# Exploring a minibinder's interface with a Tat pathway signal sequence domain protein

The target is a Tat pathway signal sequence domain protein from Rhodobacterales.

Target sequence: MKIAAIIAYLLTSAIGAAAEDTNSNAQITVELNTIEPVETGCQATFLTTNEHKEDVEKIVFEAVLFDTEGAVVLLTLFDFGSIPAGRPRVRQFVIPQQDCDALGSILINGVTTCSGADLTASICEAGVVVLSRTDIELLG

Starting binder sequence: NDDDEAEEADLRDAAEDAARLIERLVRLFEANPGVGRLKLKVLIAQPRRSDPDDPNDTELFWLDVELRRDPDTGEITLDARLRPADDQ

All structures and binding outcomes here are computed predictions, and none has been measured.

## The first helix and the loop before the second strand

With D17N, the binder is predicted to bind better than the starting design. D17, on the binder's first helix, forms a salt bridge with target K58 but also sits near the negatively charged target D79. Neutral asparagine hydrogen bonds to both, so relief from repulsion probably outweighs the lost salt bridge. This variant becomes the running best.

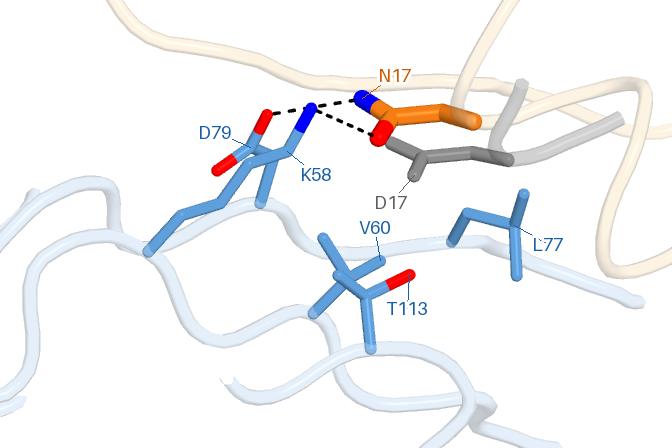
D17N with the old side chain in gray, the new one in orange, and target residues including K58, V60 and D79 in blue. Throughout, dashed lines are the polar contacts of just the one model drawn; the text goes by what most predictions agree on, which may be fewer bonds.

In the presence of D57S, predicted binding is enhanced, and the change is kept. Neither side chain at this loop position holds a contact with the target, but neighboring binder T58 gains a hydrogen bond to the backbone of target Q92. Serine may help indirectly, by letting the loop settle differently.

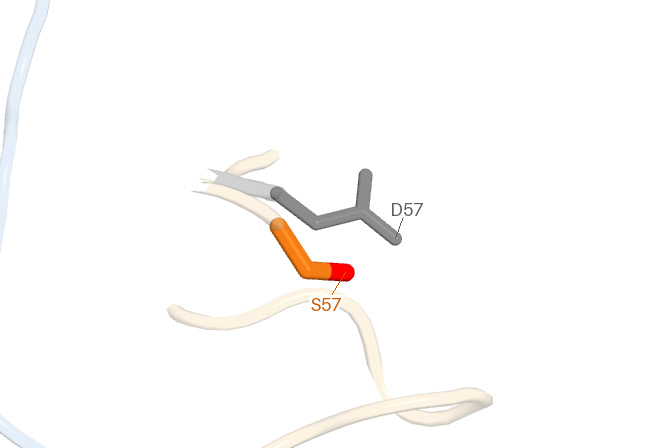
D57S, with no target residue near enough to be drawn.

## The first strand and the tail

According to the prediction, V42M/Q88Y binds worse than the running best. On the binder's first strand, V42 rests against target L75 and T76, and methionine also reaches L77. At the binder's tail, tyrosine gives up a faint contact with target Q97. Binder T58 loses its new hydrogen bond too, and either change could be responsible.

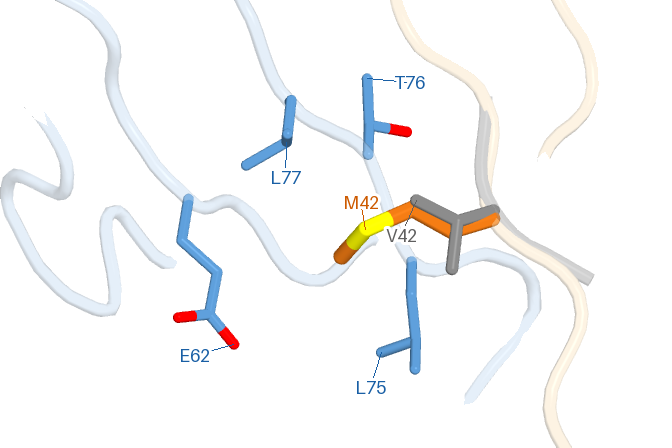
V42M beside target E62, L75, T76 and L77.

As for Q88H, the binder is expected to bind about as well as before, so Q88 stays. The glancing contact with target Q97 disappears, while binder L43 picks up target I95. The tail seems to contribute little.

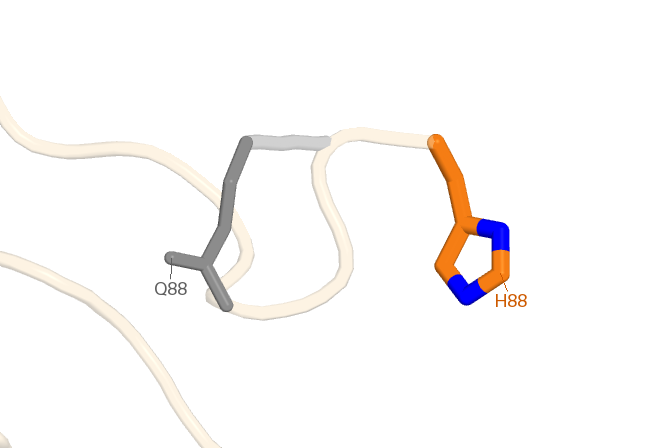
Q88H, with the old binder laid onto the new pose and no target residue close enough to show.

With L43I, modelled binding is greatly diminished. Binder L43 nestles against target L74, T76 and P96, while its backbone hydrogen bonds to target L75 and L77. Isoleucine keeps all of these, although binder T58 loses its bond to target Q92. The local contacts do not explain so large a drop, but branching next to the backbone may fit poorly here.

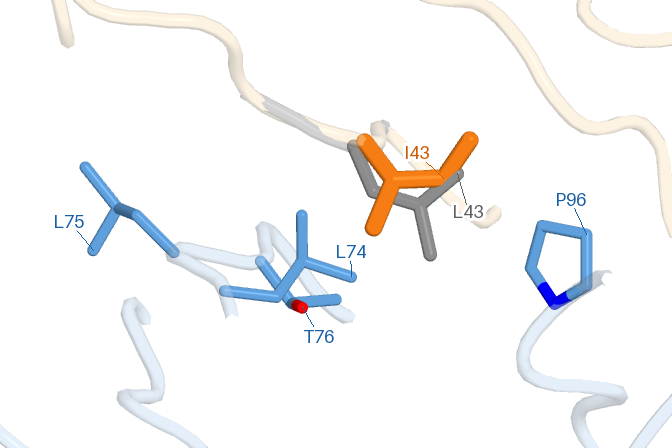
L43I among target L74, L75, T76 and P96, with the old binder laid onto the new pose.

The prediction also puts L43N far below the running best. Asparagine keeps leucine's partners and adds hydrogen bonding to target T76, and binder E16 gains a salt bridge with target K58. However, binder L60 leaves target P96, and binder T58 again loses its hydrogen bond. A polar amide is probably a poor substitute for leucine on this largely hydrophobic patch.

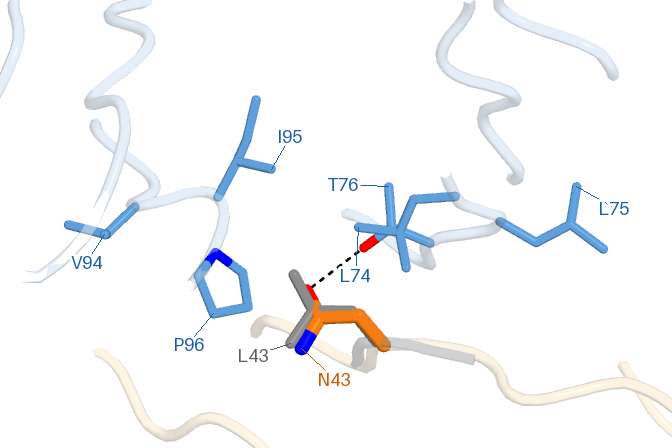
L43N with nearby target residues including L74, T76 and P96.

With Q46L, further along the strand, the binder ends up with weaker predicted binding. Both side chains lie against target D79, whose charge probably suits glutamine better. Some contacts appear, including a salt bridge from binder E16 to target K58, but the binder's loop loses the P52 hydrogen bond to target R91 and the D53 salt bridge to target R89.

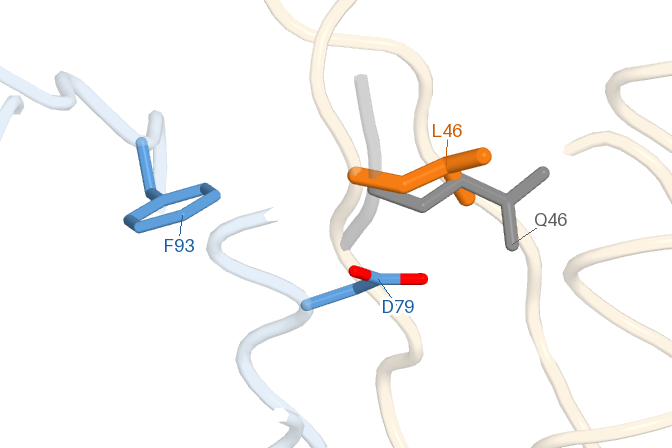
Q46L near target D79 and F93.

## The helix, strand and loop together

In the presence of L28R/N56S, computed binding improves, and both changes join the running best. On the binder's helix, L28 has no lasting target contact, whereas the long, positive arginine forms a salt bridge with target E62. Binder L21 now meets E62 as well. In the loop, serine trades a hydrogen bond with target Q92 for a light touch. The salt bridge is a plausible source of the gain, but neither change is tested alone.

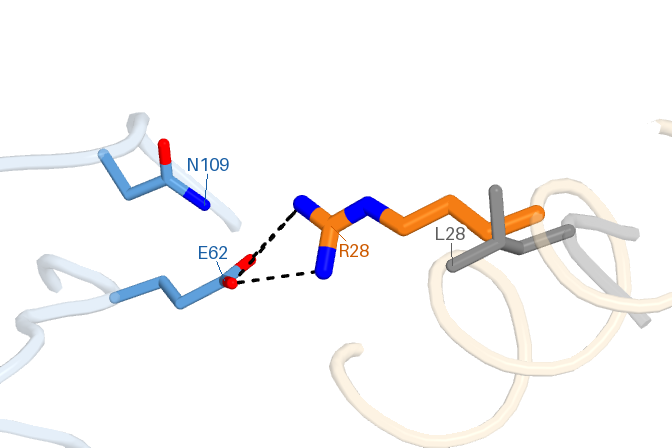
L28R with target E62 and N109.

According to the prediction, Q46N binds worse than this new running best. The shorter amide still lies against target D79, so the contacts offer no explanation. Taken with Q46L, this suggests that both the reach and the polarity of glutamine matter.

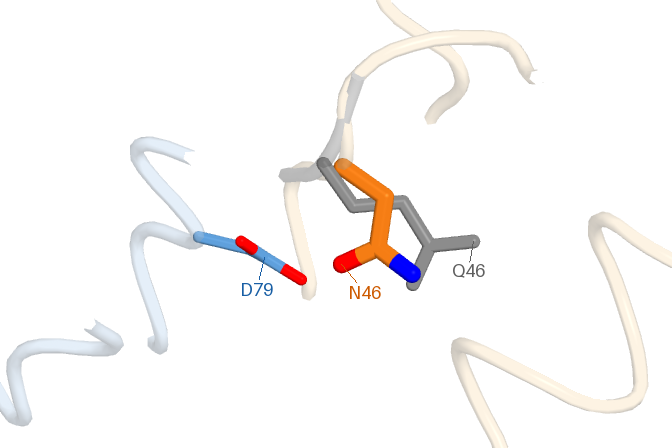
Q46N beside target D79, with the old binder laid onto the new pose.

As for L43H/P52V, the binder is expected to bind worse. Histidine keeps the strand's contacts and adds hydrogen bonding to target T76, while valine preserves the loop's backbone bond to target R91. The helix gains contacts with target V111 and T112, but binder D53 parts from target R89, and binder L60 from target P96. The cost could come from polarity at position 43, a looser loop without proline, or both.

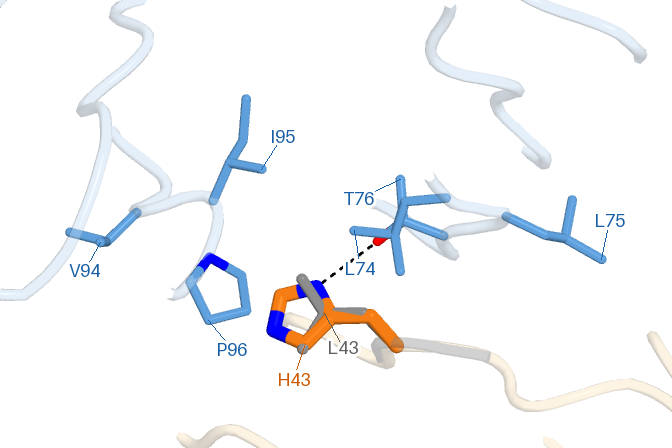
L43H among target residues including L74, T76 and P96.

With P47Y, at the end of the first strand's run of contacts, predicted binding is diminished. Proline leans on target D79, whereas tyrosine makes a backbone hydrogen bond to it and reaches target F80, R91 and F93. These added contacts do not account for the decline, so proline's rigidity may be worth more than they are.

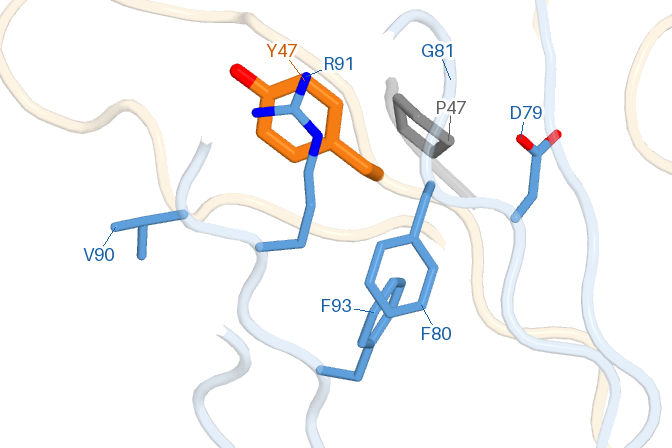
P47Y with target residues including D79, F80, R91 and F93.

The N17D variant, which restores the starting residue on the helix, is predicted to bind worse than the running best. The salt bridge with target K58 returns, along with the like charge beside target D79, and binder L21 loses touch with target E62. This supports the idea that a neutral side chain better suits a spot between opposite charges.

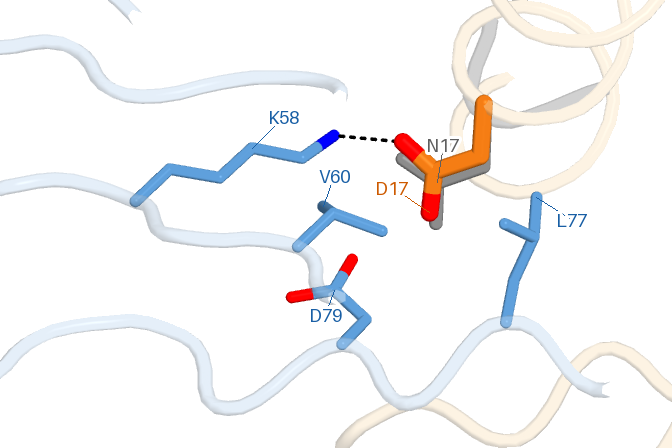
N17D near target K58, V60, L77 and D79.

## Along target L74 to L77

With V42D, the binder ends up with far weaker predicted binding. No reliable bound arrangement emerges, so the new contacts are unknown. Valine sits against target L75 and T76, and burying a charge there is likely to be costly.

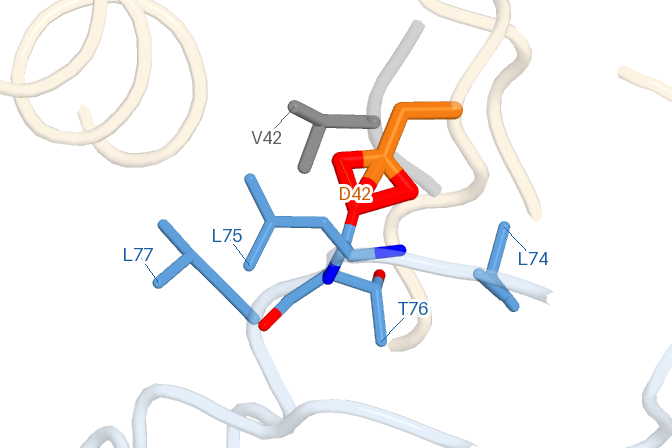
V42D alongside target L74, L75, T76 and L77.

In the presence of K41S, modelled binding appears essentially unaffected, and K41 stays. Either side chain at this strand position only grazes target L74 and L75, which may explain the tolerance. Binder L40 gains contact with target L75, while binder W62 loses contact with target P96.

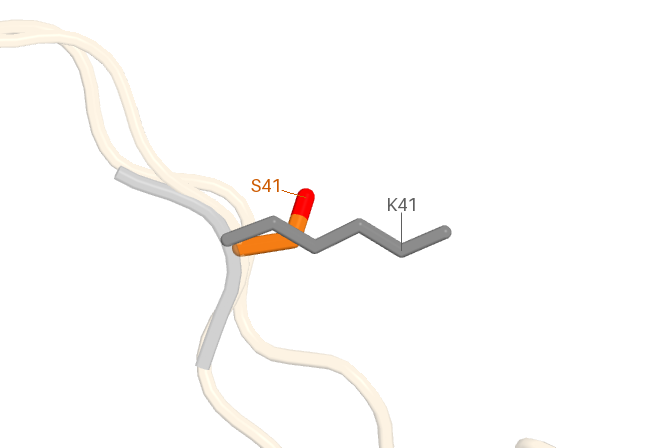
K41S, with no target residue close enough to appear.

According to the prediction, I44Y binds far worse than the running best. Both residues reach from the strand to target L77, but with tyrosine the helix loses contacts: binder N17's hydrogen bond to target D79, L21's contact with target E62 and R24's with target T112. The bulky ring may push the helix out of place.

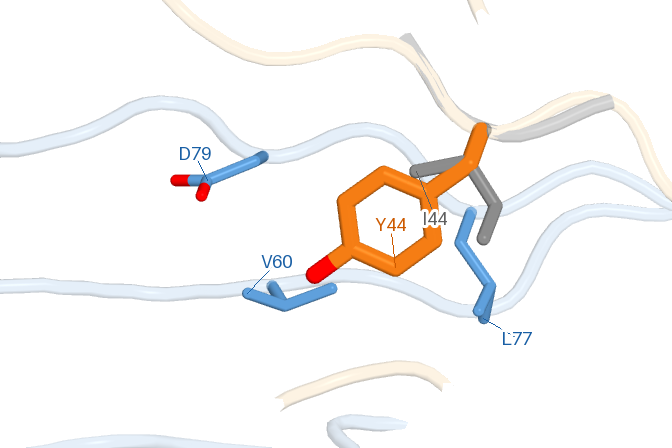
I44Y beside target V60, L77 and D79.

As for R28E/L43I, predicted binding is worse. Glutamate on the helix cannot replace arginine's salt bridge with the similarly negative target E62, and binder L21 and R24 lose their packing against target E62 and T112, respectively. Isoleucine again keeps leucine's contacts. Since L43I alone is unfavorable in an earlier variant, the drop cannot be pinned on the charge reversal.

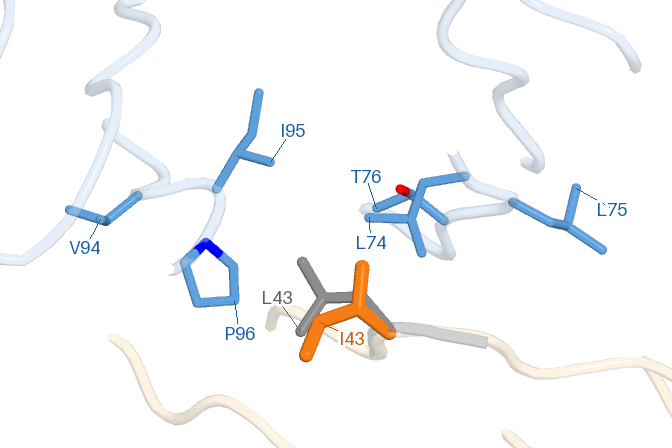
L43I with surrounding target residues including L74, T76 and P96.

## The loop beside target V90 to Q92

With P55L, computed binding is diminished. Binder P55 rests on target V90 and shares a backbone hydrogen bond with target Q92. Leucine loses both and meets target R91 instead, while binder R20 gains contact with target T112. Proline probably holds the loop in a shape that suits the backbone pairing.

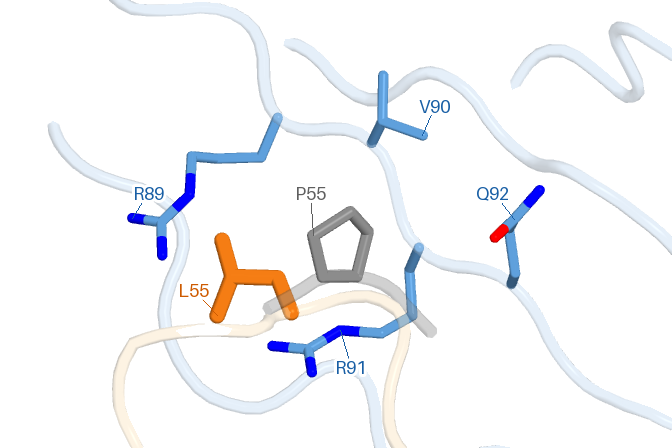
P55L near target R89, V90, R91 and Q92.

## The whole interface

The best design overall carries D17N/L28R/N56S/D57S. It is predicted to bind far better than the start, with a confidently modelled interface.

Final binder sequence: NDDDEAEEADLRDAAENAARLIERLVRRFEANPGVGRLKLKVLIAQPRRSDPDDPSSTELFWLDVELRRDPDTGEITLDARLRPADDQ

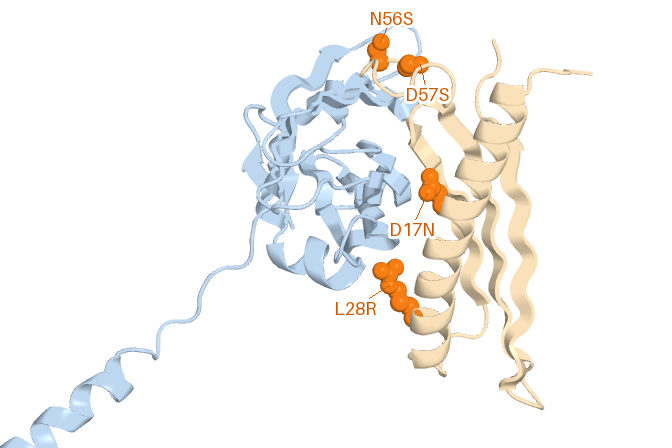
The final complex, with the target in pale blue, the binder in pale orange and side chains that differ from the start as orange spheres.

The predictions favor a binder strand that pairs its backbone with target L75, L77 and D79 through binder L43 and A45. That strand does best with closely fitting hydrophobic side chains: valine at 42, leucine at 43 and isoleucine at 44. The largest predicted losses come from a negative charge at 42, isoleucine or asparagine at 43, and a bulky ring at 44. Further along, binder Q46 and P47 outperform the replacements tried.

On the binder's helix, the predictions favor a neutral hydrogen bonding residue at 17, between target K58 and D79, and the best design offers arginines at 24 and 28 to target E62. In the loop, they favor proline at 55 and serine over aspartate at 57. Binder D53 pairs with target R89, and binder T58, L60 and W62 cover target F93, P96 and L74, though no variant tests those positions directly.

Above all, the predictions argue against crowding target D79 with negative charge, or giving up the strand's hydrophobic fit for extra hydrogen bonds.